The target was a short chain dehydrogenase from Hyphomicrobiales.

Target sequence: MNRSKPDVALVTGASFGIGLATAKALLNAGYRVFGTNRRANFQNLEGITMLPCDVTDEASVTRLVETVLTEAGSIDLLVNNAARNFAPRSQRS

Starting nanobody, numbered sequentially along the chain: QVQLVETGGGLVQPGGSLRLSCTASGFTSSIELMTWYRQAPGKQRELVAVILVRSGVTNYTDSVRGRFTISRDNTKNMVYLQMNSLKPEDTAVYYCNVGDPSSWGQGTQVTVSS

Co-folded model of the target and the binder:
């Protein structure tokens, strides 16, 4: 039970399989959850806010992160289920 | 700065078992989620298993469900992957993660050869 605003999770590849299952488990644990797939159009999927992202395109990943930060103020957990490593190279920190 | 160390990989025959371990250190906040990924030669890194720390809820990719078990030691920030009934398709470098995409270890090689 959270006593402050909910922590924010981002799950890539969240429309089926282990990505969807993980996103739902995070929702049940009290997180605000954003999910992605390549064709999402900002719809709500069972409480998950679905955003478009091509995880192979670093610019698309950057825009996704910026969108989540704009909408929710933070990203407290990341689960990278889509095919590519979500973290950009060392220039990000 | 999170540091991750994976161990326990090796060469094993099909049908065999291995237990992987991951130690996470160097962080200032509670770990809330622990994961295992794998990357086979010429393929993208894929999510294999997830455990949520507080609830103990686990999830698995379909290809390992029923064969692999993720677990953790609350007192040591350690996560384990018990791999049973190993198949050549499980050959990969295995990586753990704690929900931080900027922090990766060297991984541990698992080779299943017939």

All structures and binding outcomes described here were predicted by computation rather than measured.

The first candidate carried three mutations in the binder's CDR1: S to R at position 30, E to N at position 32 and L to A at position 33. S30 had no steady contact, E32 grazed target Y31, and L33 lay against target L26, L77 and V79. In predicted binding against the starting design, the advantage went heavily to the start. No reliable complex emerged. Alanine may have left a gap in that hydrophobic patch, although its effect was not isolated.

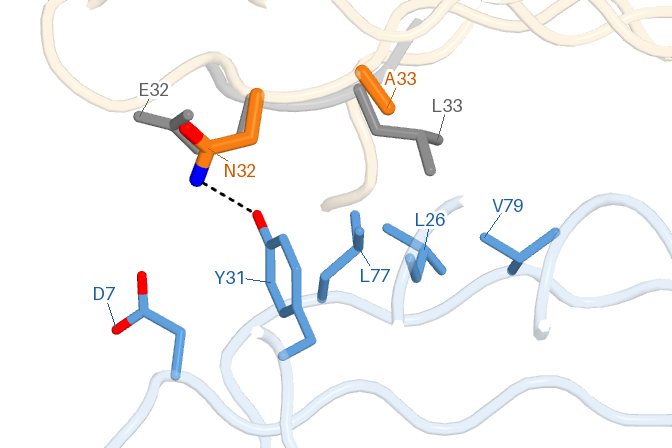
L33A and E32N near target L26, Y31, L77 and V79, with old side chains in gray, new ones in orange and target residues in blue. Dashes in these pictures mark polar contacts in a single prediction; a bond that most other predictions lack is treated as absent in the text.

The next candidate combined E to D at position 32, N to F at position 59 and P to Y at position 101. E32 skimmed target Y31, N59 in CDR2 met the helical target residues I18 and A21, and P101 in CDR3 rested on target L78. These mutations left the nanobody a much weaker predicted binder, with no dependable placement. Either aromatic ring might have crowded its site.

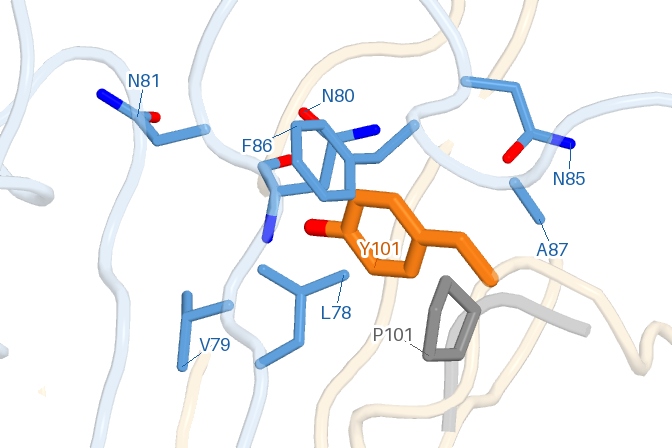
P101Y, overlaid on the earlier pose, near target L78, N80, F86 and A87.

A single CDR2 mutation followed, L to R at position 52, where the leucine contacted target A25 and L26. Scoring suggested far poorer binding, and the complex could not be modelled with confidence. A long, charged side chain was probably ill suited to this nonpolar helix face.

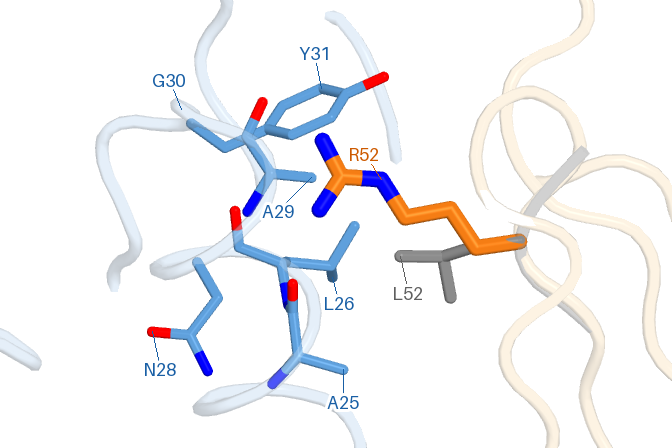
L52R, overlaid on the earlier pose, near target A25, L26 and A29.

Three changes were then made to the binder: N to Y at position 59, G to R at position 99 and S to D at position 102. N59 touched target I18 and A21, G99 formed a backbone-to-backbone hydrogen bond with target L78, and S102 had no regular partner. The predicted outcome was a steep decline, without a well-defined binding mode. Bulk at position 59 or disturbance of the backbone pairing at position 99 could each have been responsible.

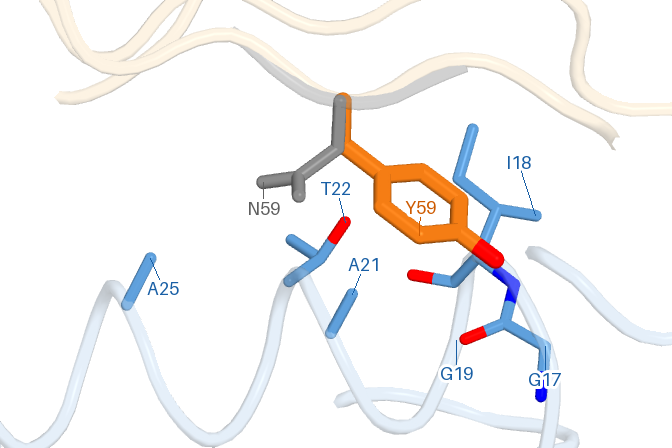
N59Y, overlaid on the earlier pose, near target I18, A21 and T22.

Another candidate joined E to N at position 32 and L to A at position 33 with V to I at position 53. E32 brushed target Y31, L33 covered target L26, L77 and V79, and V53 made no lasting contact. What these mutations did was sharply reduce predicted binding, leaving the pose uncertain. The first candidate shared both CDR1 mutations, which cast suspicion on the pair without separating them. The starting design remained the current lead.

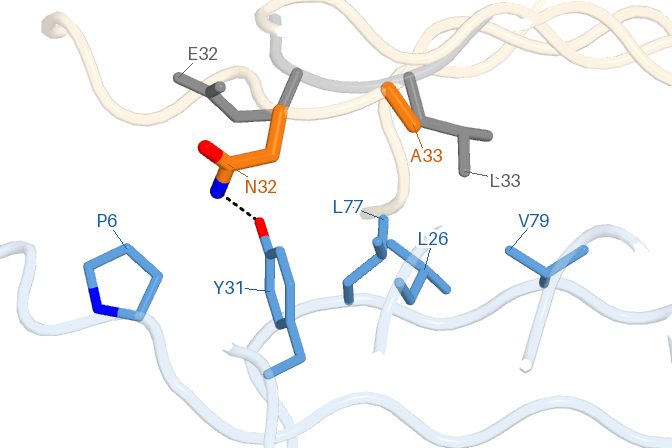
L33A and E32N near target L26, Y31, L77 and V79.

The mutation L to I at position 52 altered the binder residue lying against target A25 and L26. Compared with the current lead, the predicted advantage went to the variant, which replaced it. I52 kept both contacts. Binder R54 gained a hydrogen bond to the backbone of target A29 and contacts with A29 and Y31, while binder L33 lost target V79. CDR2 may have settled differently, but the unchanged contacts at position 52 did not explain the gain.

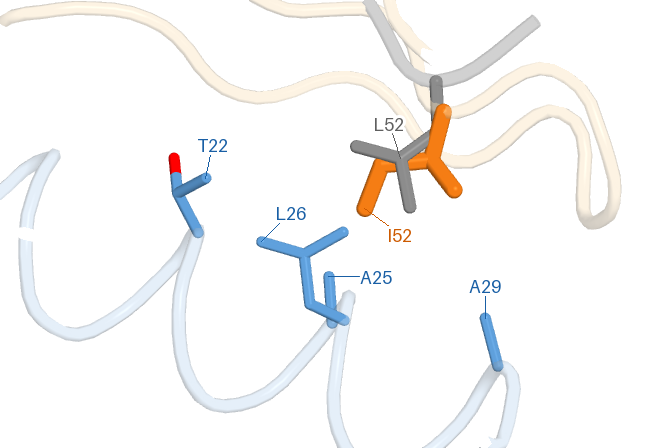
L52I near target T22, A25, L26 and A29.

On this background came E to R at position 32, R to V at position 54 and S to N at position 102. E32 lightly touched target Y31 and L77, and S102 grazed target R92. R54 formed a salt bridge with target D7 and both contacted and hydrogen-bonded to target Y31 and A29, the latter through its backbone. The combination left a far weaker predicted binder with no trustworthy pose. Valine lacked arginine's reach and charge, but no single mutation could be blamed.

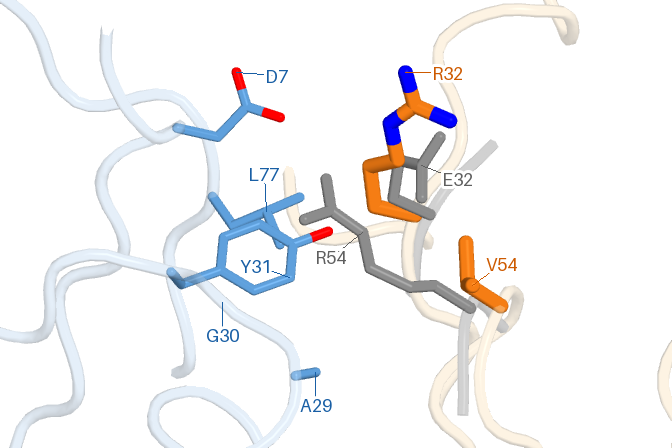
R54V and E32R, overlaid on the earlier pose, near target D7, A29, Y31 and L77.

The mutation N to D at position 59 replaced the binder amide beside target I18 and A21. Scoring suggested much poorer binding. D59 made only glancing contact with those residues. Binder R54 lost its contacts with target A29 and binder V57 lost target A25, although binder L33 gained target L26. Since the two side chains are similar in size, the likely cost was a negative charge against an uncharged surface.

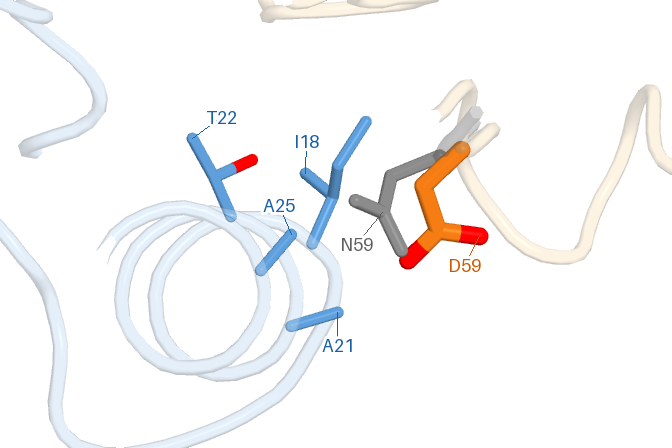
N59D near target I18, A21, T22 and A25.

A different change was made at the same site, N to T at position 59, again replacing the residue next to target I18 and A21. The predicted outcome was an improvement, and this candidate became the current lead. T59 kept A21, gave up I18 and formed a hydrogen bond with target T22. Its short, neutral side chain apparently fitted close to the helix and brought a hydroxyl within reach of a partner.

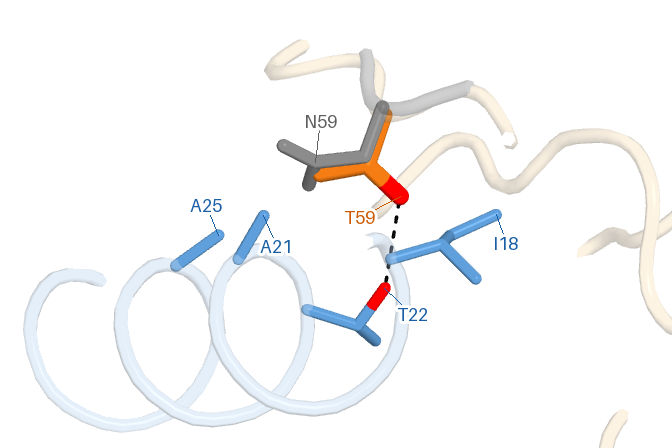
N59T near target I18, A21, T22 and A25.

Next came L to F at position 33, in CDR1, where the leucine rested against target L77. Its effect was to reduce predicted binding greatly. F33 reached both L77 and V79 of the target, while binder framework residue Y37 lost its packing against target N80. The rigid ring may have been too large for the site, and the added hydrophobic contact did not compensate.

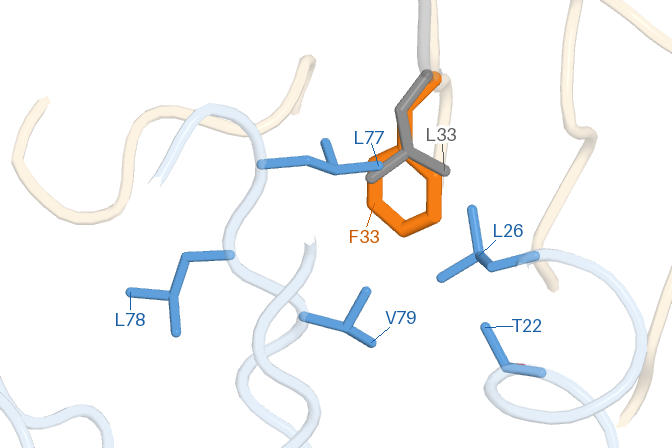
L33F near target L26, L77 and V79.

The following candidate combined E to G at position 32, S to N at position 55 and V to I at position 57. E32 contacted target L77, while in CDR2 S55 skimmed target A29 and V57 met target A25. Against the current lead, the predicted advantage lay with the variant, and all three mutations were carried forward. N55 hydrogen-bonded to target N28 and the backbone of A25 and sat against A29. I57 spanned target A25 and N28, whereas G32 only brushed target Y31 and L77. Binder P101 gained target A87, and binder Y37 lost its packing with N80. Fuller coverage of the helix was a plausible cause, though the contributions were not separated.

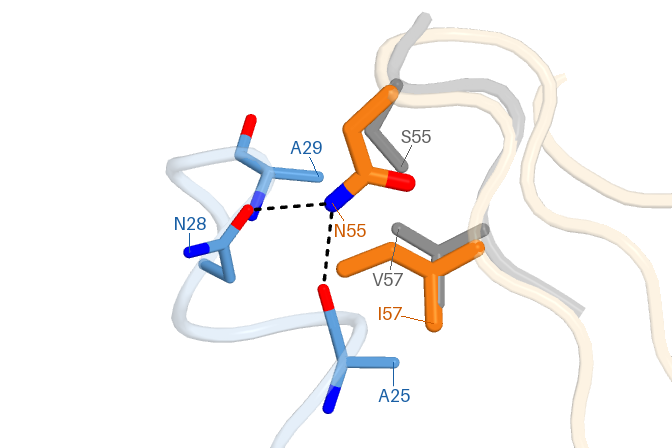
S55N and V57I near target A25, N28 and A29.

The mutations I to V at position 52, R to Y at position 54 and G to R at position 99 were then tested together. I52 touched target A25 and L26, R54 engaged target D7, A29 and Y31, and G99 paired with the backbone of target L78. They left the nanobody a much weaker predicted binder that could not be placed reliably. G99R had now appeared in two sharply poorer candidates, consistent with little room beside the target strand, but never alone.

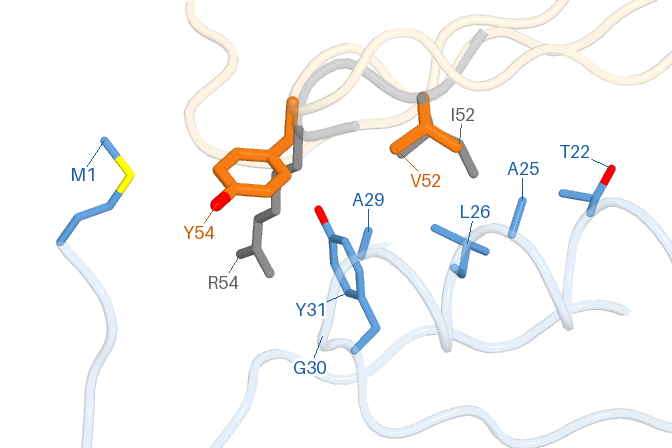
R54Y and I52V, overlaid on the earlier pose, near target A25, L26, A29 and Y31.

Another candidate carried G to R at position 32, N to S at position 55 and P to S at position 101. G32 grazed target Y31 and L77, N55 bonded to target A25 and N28, and P101 lay against target L78, F86 and A87. Scoring suggested poorer binding. R32 gained a salt bridge with target D7 and contact with Y31, but S55 merely brushed A29 and S101 kept only A87. Binder L47 also lost target V79, and binder I57 lost target N28. The lost hydrogen bonds and nonpolar contacts together probably outweighed the new charge pair.

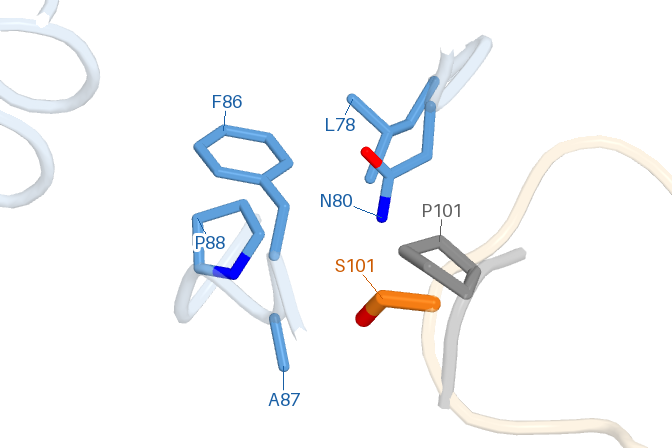
P101S near target L78, F86 and A87.

A reversion was then made, T to N at position 59, removing the threonine that touched target A21 and hydrogen-bonded to T22. The predicted outcome was a decline. N59 retained A21 alone, and binder L47 lost target V79. This agreed with the earlier exchange in the opposite direction and supported a role for the bond to T22.

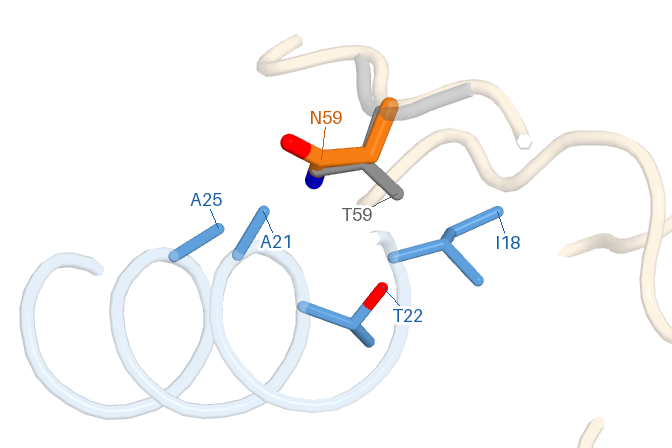
T59N near target I18, A21, T22 and A25.

The mutation P to I at position 101 replaced the CDR3 residue contacting target L78, F86 and A87. It left predicted binding essentially as it was, and proline was retained. I101 kept all three contacts, suggesting that the site called for moderate nonpolar bulk more than for the proline ring itself.

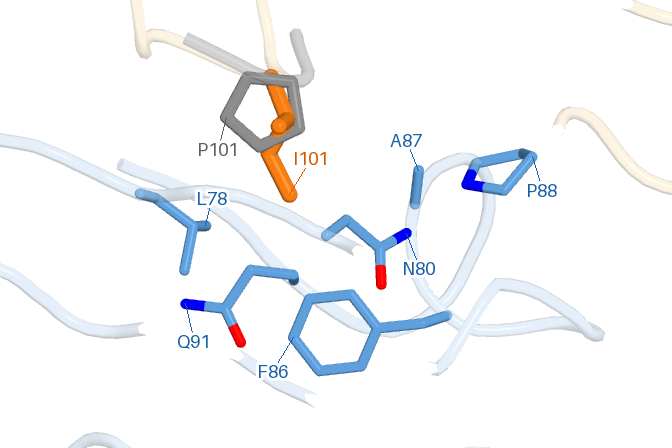
P101I near target L78, F86 and A87.

The reversion I to L at position 52 revisited the contact with target A25 and L26. Its comparison with the current lead was a predicted tie, and isoleucine stayed. L52 touched the same two residues. The earlier preference for isoleucine therefore seemed to depend on the surrounding sequence.

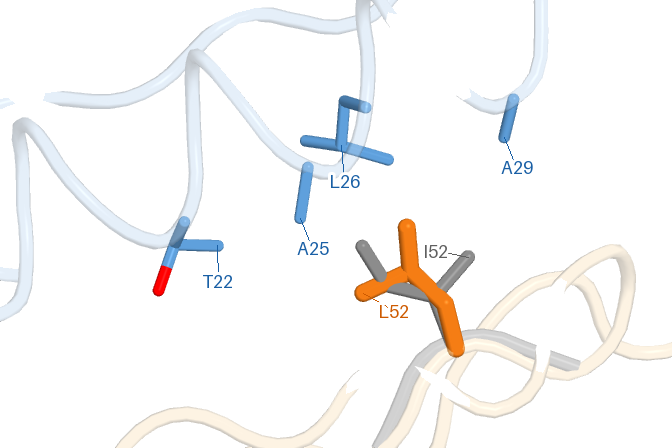
I52L near target T22, A25, L26 and A29.

The mutation R to K at position 54 changed the binder residue that formed a salt bridge with target D7, bonded to the backbone of A29 and lay against A29 and Y31. It left an about equally good predicted binder, and arginine was kept. K54 retained only packing with A29, while binder Y37 regained packing with target N80. The arginine's polar contacts, perhaps exposed to solvent, appeared dispensable here.

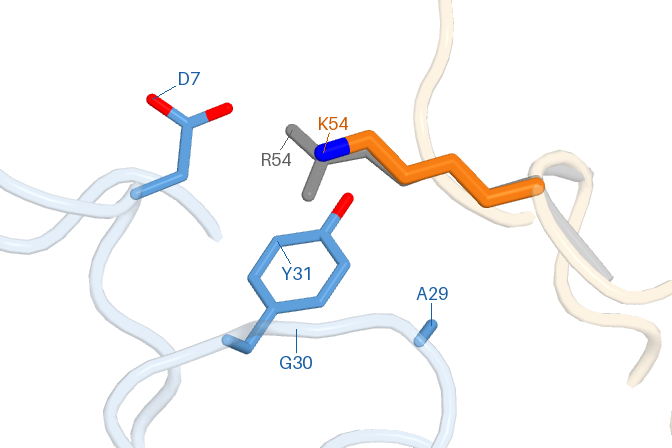
R54K near target D7, A29 and Y31.

The mutation T to H at position 59 replaced the binder's contact with target A21 and its hydrogen bond to T22. Scoring suggested far poorer binding. H59 touched A21 and bonded to its backbone, but the T22 bond disappeared. Binder N55 and I57 both lost target N28, and binder L47 lost target V79. The larger ring probably pushed CDR2 away from the helix.

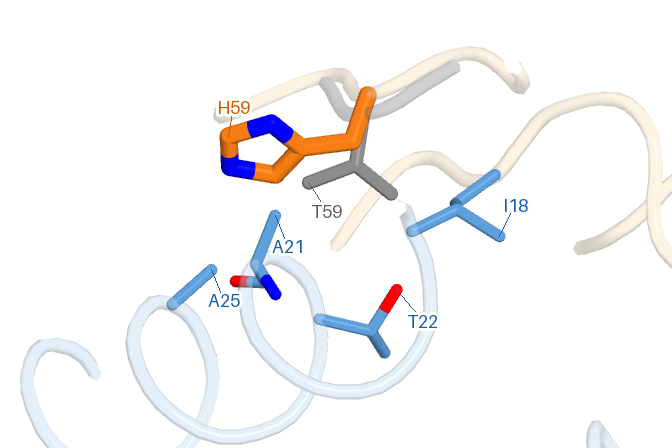
T59H near target I18, A21, T22 and A25.

A change was also made in CDR3, V to F at position 98, where the valine only grazed target L77. The predicted outcome was no appreciable change, and the mutation was not adopted. F98 was similarly peripheral, and binder P101 lost target A87. The ring presumably lay outside the interface.

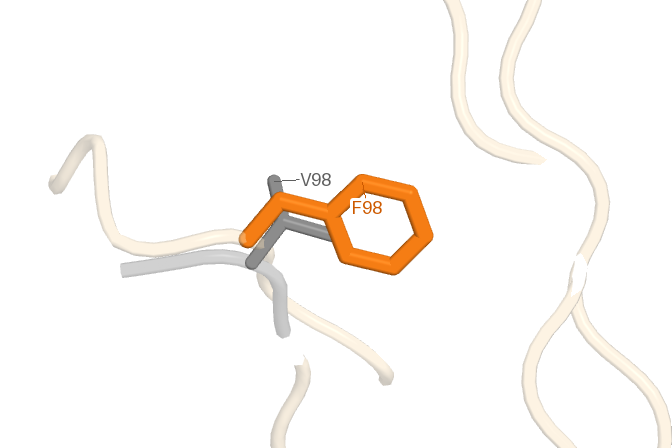
V98F, with no target residue close enough to be drawn.

The best design overall carried E32G, L52I, S55N, V57I and N59T. It had a confidently modelled interface and was predicted to bind far better than the start.

Final sequence: QVQLVETGGGLVQPGGSLRLSCTASGFTSSIGLMTWYRQAPGKQRELVAVIIVRNGITTYTDSVRGRFTISRDNTKNMVYLQMNSLKPEDTAVYYCNVGDPSSWGQGTQVTVSS

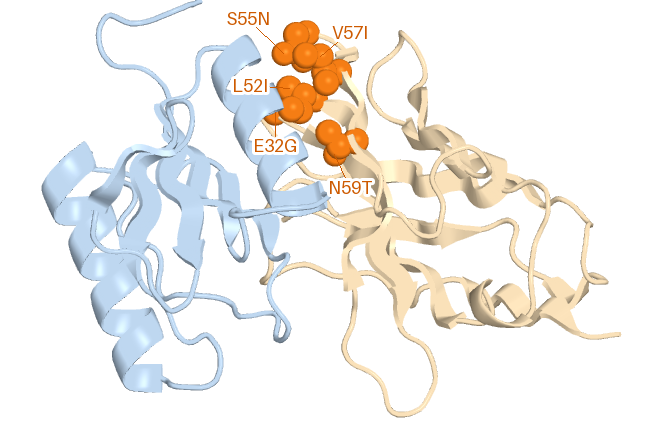
The whole final complex, with the target in pale blue, the binder in pale orange and side chains differing from the start as orange spheres.

The predictions favored a binder that fitted closely along the target helix spanning I18 to A29. This meant leucine or isoleucine at binder position 52 against target A25 and L26, and a small, neutral threonine at position 59 bonding to target T22. Binder N55 and I57, introduced together with G32, extended the contact to target N28. Arginine and lysine served about equally at position 54.

On the target's strand and following loop, the predictions favored leucine at binder position 33 against L77, and proline or isoleucine at position 101 against L78, F86 and A87. Backbone hydrogen bonds from binder G99 to target L78 and from binder Y37 to target N80 persisted in the final model, supported by nonpolar contacts from binder L47 and V50. The clearest things to avoid were arginine at position 52, aspartate or histidine at position 59, and phenylalanine at position 33. Alanine at 33, larger aromatics at 59 and arginine at 99 were also suspect, although they were tested only in combination.